# Designing a minibinder against a DUF1858 protein

A phenylalanine sits on a helix of our target, a DUF1858 domain-containing protein from Bacillota, with methionines and positively charged side chains nearby. An 88-residue minibinder meets this surface with its second and fourth helices.

Target sequence: MSKVLKLNESILELVTRHPEAVDIMAGLGFHDITKPGMLQTAGRFMTLSKGMKLKRIELETVRLAFEQHGFGIIE

Starting binder: MLFGLDKRTQKLLEKLSEENPELKEQLEVYEKIVEKMGSKKESFEKLFQKRLEERLQVPVDDPSLEIMFVIWEMFEEIFKIEEEEANQ

This is the structural model for those sequences.
């Protein structure tokens, strides 16, 4: 089954469907999202697109990390 | 609505919330959590005011997005304290 994520979906939705995304996001610098309280509050509104802007991370960096784990990215 | 903010900041948040439903919902979630902080509530309200001033004292392209980032930082501070207390 292919793993697909959308840059504009909430982090909570992403992690709920694909728990393995937690460690990938931590490696990219999104380590605070691994805290359960964060997922249920900020994770409802944060997205990868917003997080990339906040942390100033290039899309290609995010794409490579997720593609190495079998994810396809939809903008 | 957070009452620990100065009047100018509160008016700005009200205006932007009317224009941006996502910001409004994030503020509502944040307010509910801060109300549960008890004696720490005032400290978080002061920190929120300070962080908003720092982010908005220079021209920004999207004030609503910057405020959402401040709210994200406030969540990080709250859950950092809860994590520290759980480890004691």
């Amino acid at each position: 089954m292919s793993k697909v994520l959308k840059l504009n979906e909430s982090i909570l939705e992403l992690v709920t469907r694909h728990p393995e995304a937690v460690d990938i996001m931590a490696g990219l610098g999104f380590h605070d999202i691994t805290k359960p309280g964060m997922l249920q509050t900020a994770g409802r509104f944060m997205t990868l697109s917003k997080g990339m802007k906040l942390k100033r991370i290039e899309l290609e960096t995010v794409r490579l990390a997720f593609e190495q784990h079998g994810f396809g990215i939809i903008e | 609505m957070l009452f620990g903010l100065d009047k100018r900041t509160q008016k700005l948040l009200e205006k932007l919330s009317e224009e941006n439903p996502e910001l409004k919902e994030q503020l509502e979630v944040y307010e509910k959590i801060v109300e549960k902080m008890g004696s720490k509530k005032e400290s978080f309200e002061k920190l929120f005011q300070k962080r908003l001033e720092e982010r908005l004292q220079v021209p920004v392209d999207d004030p609503s997005l910057e405020i959402m980032f401040v709210i994200w930082e406030m969540f990080e501070e709250i859950f950092k304290i809860e994590e520290e207390e759980a480890n004691q």

All structures and binding outcomes here come from computer prediction, not from laboratory measurement. Each variant mutates the current lead, initially the starting binder, and is compared with it.

## 1. What do Q26E and F79H do together?

The binder's Gln26, on helix 2, rests against the target's Phe45. Its Phe79, on helix 4, covers the target's Gly37, Met38 and Thr41.

Result: The variant is far less likely to bind, by the model, and has no reliable pose. Putting charge beside an aromatic ring and making a hydrophobic contact more polar could each be costly.

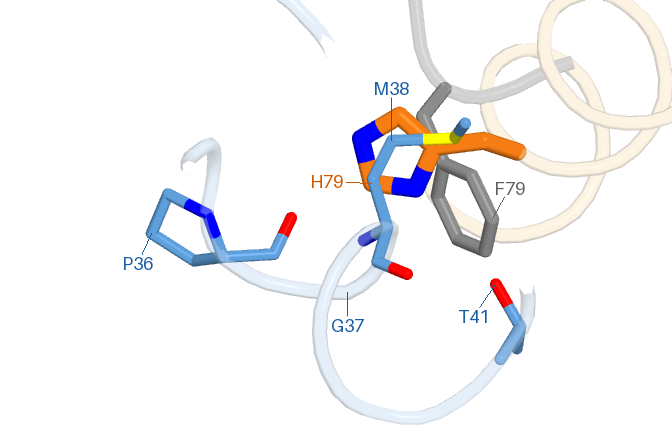
F79H near the target's Pro36, Gly37, Met38 and Thr41, with the old side chain gray, the new one orange and target residues blue. These views use one predicted model apiece and draw its polar contacts as dashes; the description keeps to bonds found in a majority of the models.

## 2. How does the pair E22D and Q26V fare?

On helix 2, the binder's Glu22 forms a salt bridge with the target's Lys50, while Gln26 touches the target's Phe45.

Result: Predicted binding is much weaker, with no dependable pose. The shorter aspartate may struggle to reach the lysine, but this variant cannot separate the mutations.

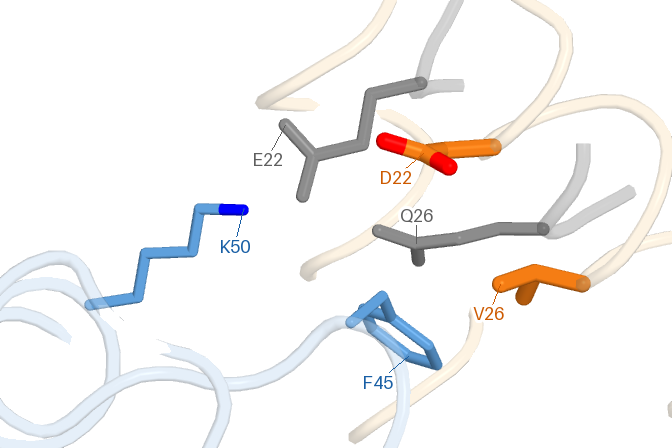
E22D and Q26V with the target's Phe45 and Lys50.

## 3. What happens with W72F and E76K?

On helix 4, Trp72 lies against the target's Ile33, Met38, Ala42, Met46 and Leu54. Glu76 touches the target's Met38, close to its negatively charged Asp32.

Result: The modelled interaction gets much stronger, and this variant becomes the current lead. Phe72 keeps the tryptophan's partners, while Lys76 retains Met38 and forms a salt bridge with Asp32. Elsewhere, the binder's Met68 gains the target's Lys50, and its Glu83 loses a bridge to the target's Lys35. Turning repulsion into attraction plausibly helps, though either mutation could contribute.

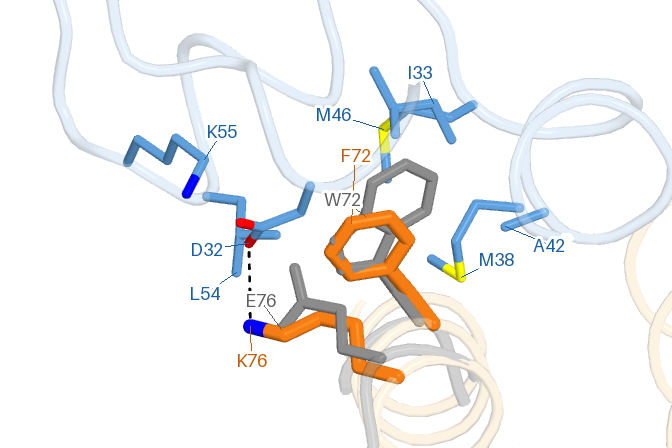
W72F and E76K among the target's Asp32, Ile33, Met38, Ala42, Met46 and Leu54.

## 4. What does L65V change?

The binder's Leu65, on helix 4, packs against the target's Lys50.

Result: The mutation is predicted to diminish binding. Valine leaves Lys50 and only grazes the target's Lys53. It is probably too short to lie along the hydrocarbon stem of Lys50.

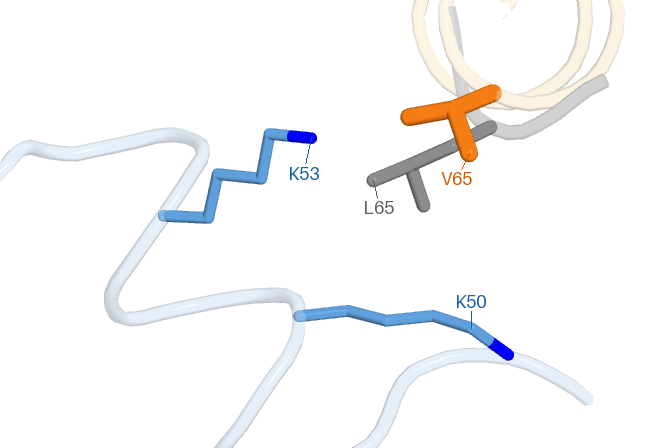
L65V beside the target's Lys50 and Lys53.

## 5. What about F69A with F72L?

On helix 4, Phe69 contacts the target's Lys50 and Leu54, and Phe72 lies in the hydrophobic patch around its Ala42.

Result: This variant is predicted to bind far more weakly. Ala69 keeps only Leu54, and Leu72 merely brushes the patch. Removing both rings probably leaves too little packing, even though the binder's Leu65 now reaches Leu54.

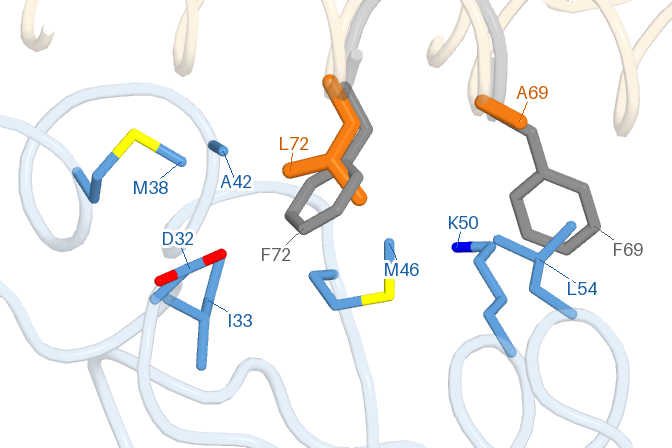
F69A and F72L with the target's Ile33, Met38, Ala42, Met46, Lys50 and Leu54.

## 6. How does F72V compare?

The binder's Phe72 touches the target's Ile33, Met38, Ala42, Met46 and Leu54.

Result: Predicted binding is about the same, and the current lead stays. Valine retains only Ala42, so the contacts do not explain the tolerance. A ring seems dispensable here, which casts suspicion on F69A in the previous variant.

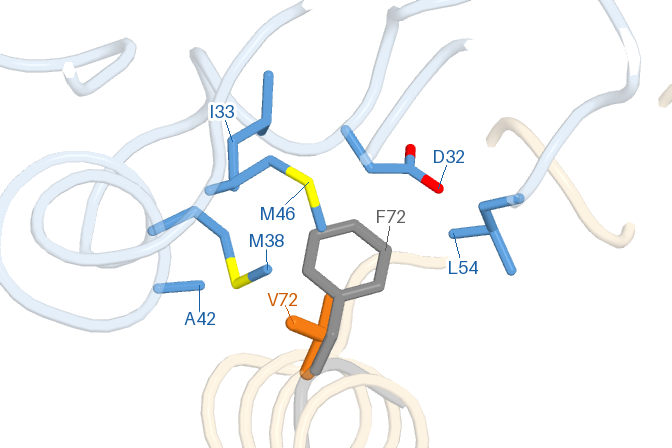
F72V among the target's Ile33, Met38, Ala42, Met46 and Leu54.

## 7. What follows from E22A and F79L?

The binder's Glu22 pairs with the target's Lys50, and its Phe79 covers Gly37, Met38 and Thr41.

Result: The modelled interaction gets weaker. Ala22 loses the salt bridge and just skims the target's Phe45, while Leu79 loses Thr41. Either loss could be responsible.

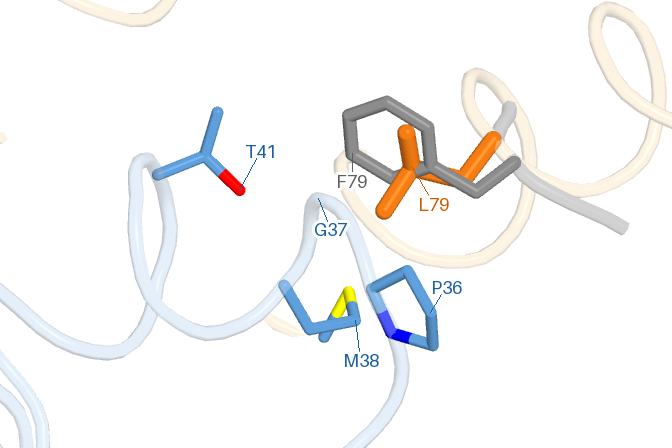
F79L near the target's Gly37, Met38 and Thr41.

## 8. What does Q26V do alone?

The binder's polar Gln26 sits against the target's Phe45.

Result: Q26V is predicted to boost binding and joins W72F and E76K in the current lead. Valine keeps the contact, and its nonpolar surface probably suits the ring better. The binder's Phe72 also gains Phe45 while losing Met38, and its Ile33 and Met68 loosen their contacts. In hindsight, E22D looks the likelier problem in variant 2, although that had a different background.

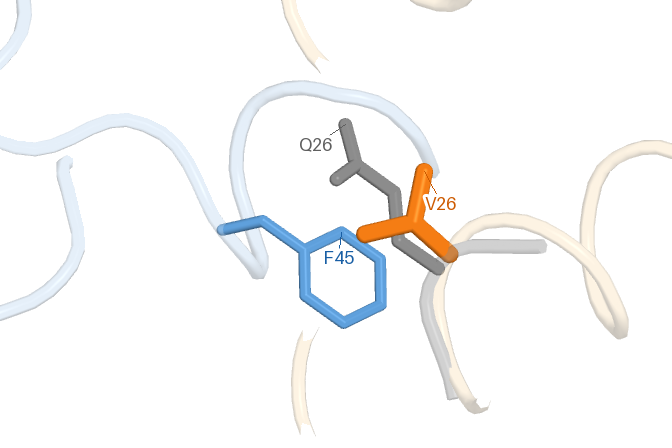
Q26V against the target's Phe45.

## 9. How do E22R and I33M play out?

On helix 2, Glu22 bridges to the target's Lys50, and the binder's Ile33 lightly touches the target's Thr41.

Result: By the model, binding becomes much less likely. Arg22 instead touches the target's Phe45 and hydrogen-bonds to the backbone of its Arg44, while Met33 finds no stable partner. The binder's Glu25 and Val29 both lose Phe45. Reversing the charge near Lys50 is a plausible cause, though not isolated here.

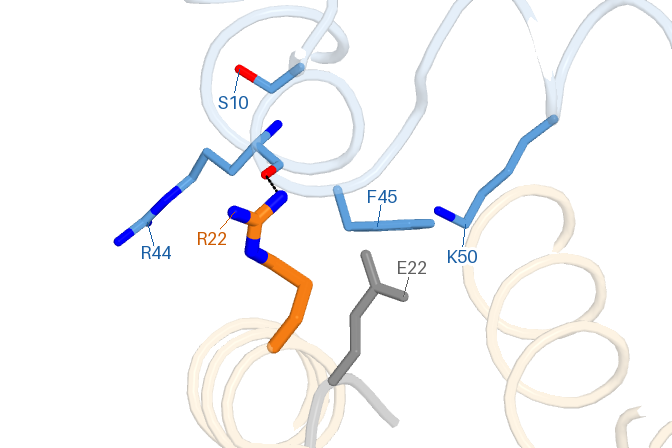
E22R with the target's Arg44, Phe45 and Lys50.

## 10. What is the effect of L65E?

The binder's Leu65 offers a nonpolar surface to the target's Lys50.

Result: The variant is predicted to bind more weakly. Glu65 forms a salt bridge with the target's Lys53 but gives up Lys50, and the binder's Glu83 comes near the like-charged target Asp32. As with valine, the lost Lys50 packing may be what matters.

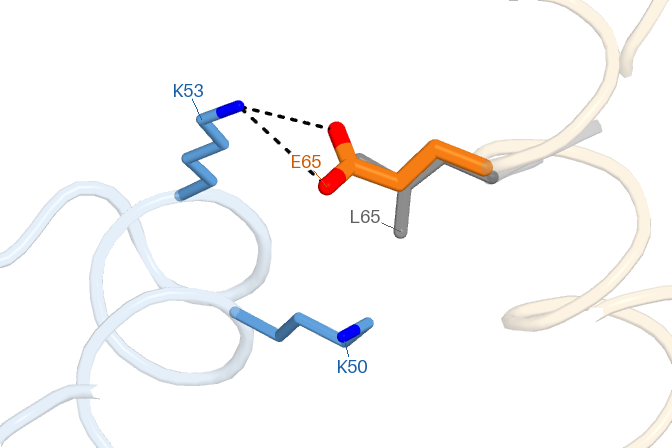
L65E beside the target's Lys50 and Lys53.

## 11. What comes of F75Y and E82I?

On helix 4, Phe75 packs against the target's Met38, Thr41 and Ala42. Glu82 has no lasting target contact.

Result: The modelled interaction gets much weaker. Tyr75 loses Ala42, and Ile82 also lacks a partner. The pose shifts, separating the binder's Val29 and Phe72 from the target's Phe45, and its Phe69 from Lys50. That wider disruption may explain the drop.

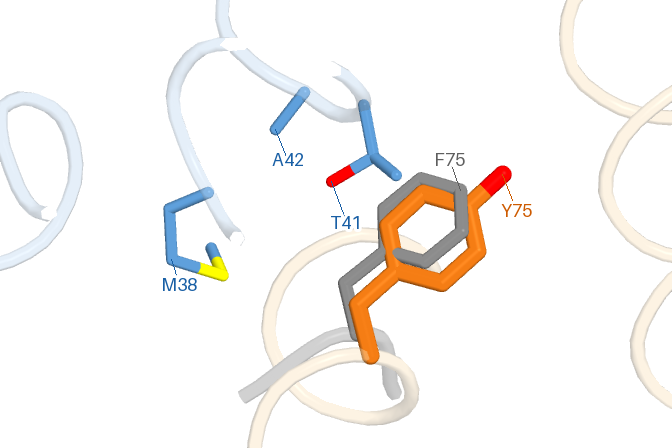
F75Y with the target's Met38, Thr41 and Ala42.

## 12. Does S64A make a difference?

The binder's Ser64, on helix 4, makes no consistent contact with the target.

Result: Predicted binding is essentially unchanged, so the mutation is not kept. Alanine makes no steady contact either, which fits a position outside the interface.

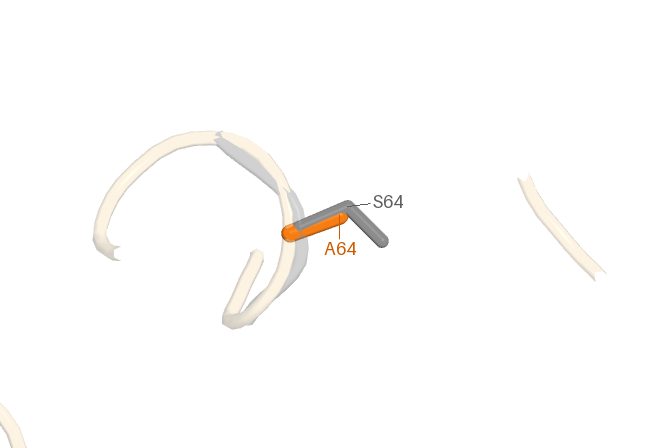
S64A, with no target residue close enough to draw.

## 13. What does F75Y do alone?

This mutation adds a hydroxyl to the binder ring that touches the target's Met38, Thr41 and Ala42.

Result: Tyrosine is predicted to diminish binding, though less than when paired with E82I. It keeps the same partners, so lost contacts are no explanation. Perhaps the hydroxyl is unwelcome on this largely nonpolar surface.

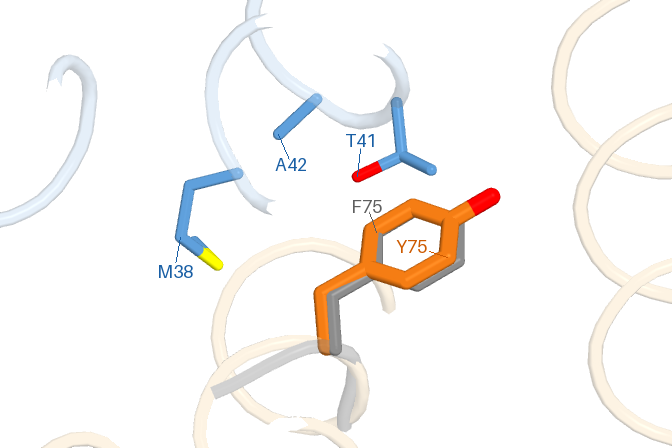
F75Y alone, against the target's Met38, Thr41 and Ala42.

## 14. How does M68R fare?

The binder's Met68, on helix 4, makes only glancing contact with the target's Lys50.

Result: The variant is far less likely to bind, by the model, and its placement is uncertain. Repulsion between the arginine and Lys50 is a reasonable guess.

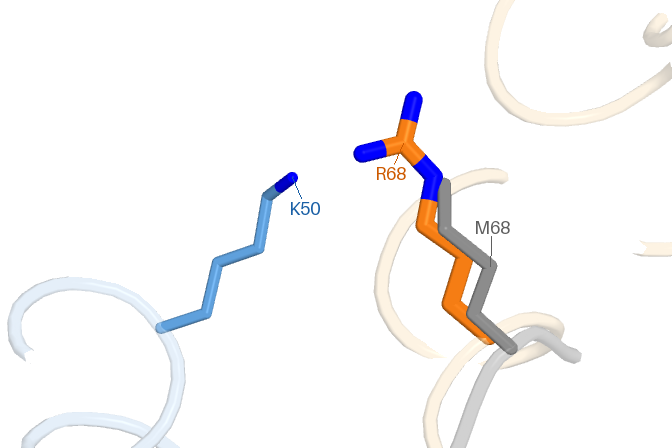
M68R near the target's Lys50.

## 15. What happens with F72K?

In the current lead, Phe72 contacts the target's Ala42, Phe45 and Met46.

Result: Predicted binding falls sharply, and no trustworthy pose emerges. Since valine was tolerated, burying a charge is a likelier explanation than losing the ring.

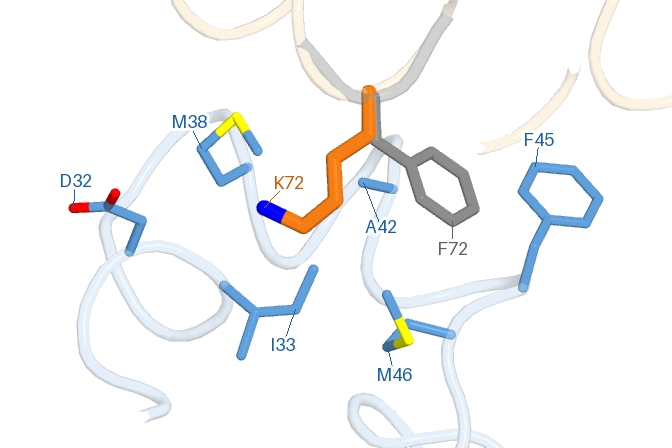
F72K laid onto the earlier design's pose, with the target's Ile33, Met38, Ala42, Phe45 and Met46.

## 16. What does E22M change?

The binder's Glu22 supplies a negative charge to the target's Lys50.

Result: The modelled interaction gets weaker. Methionine settles against the target's Phe45, which apparently does not repay the lost salt bridge. Every variant that replaces Glu22 fares worse, but only this one changes it alone.

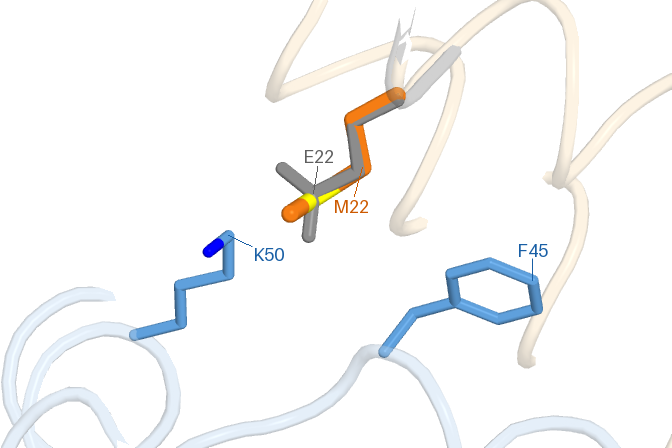
E22M with the target's Phe45 and Lys50.

## What does this target want from a binder?

The best design is variant 8, carrying Q26V, W72F and E76K. It is predicted to bind far more tightly than the starting binder, with a confidently modelled interface.

Its sequence: MLFGLDKRTQKLLEKLSEENPELKEVLEVYEKIVEKMGSKKESFEKLFQKRLEERLQVPVDDPSLEIMFVIFEMFKEIFKIEEEEANQ

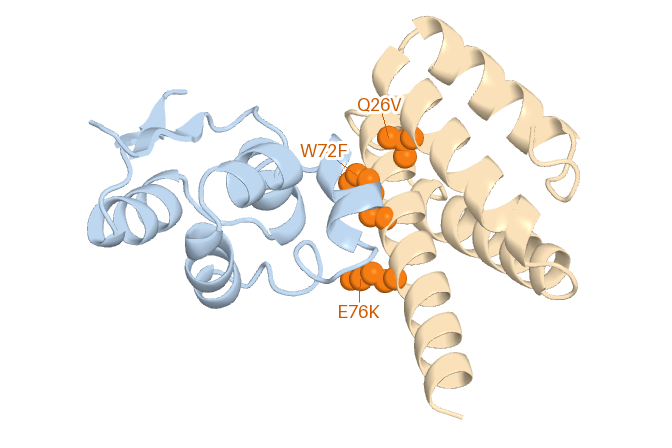
The final complex, with the target pale blue, the binder pale orange and the side chains that differ from the start as orange spheres.

The predictions favor a nonpolar core. Binder Val26 and Val29 meet the target's Phe45, while binder Phe69, Phe72, Phe75 and Phe79 cover the surface from Gly37 to Leu54. Position 72 accepts phenylalanine or valine, position 75 prefers phenylalanine to tyrosine, and position 65 suits a leucine that reaches the target's Lys50. Support for the rings at 69 and 79 comes only from paired mutations.

Around that core, the predictions favor complementary charges: binder Glu22 with target Lys50, Lys76 with Asp32, and Glu25, never varied, with Arg44. They disfavor positive charge near Lys50, lysine in the core, and trading Leu65's packing for a salt bridge.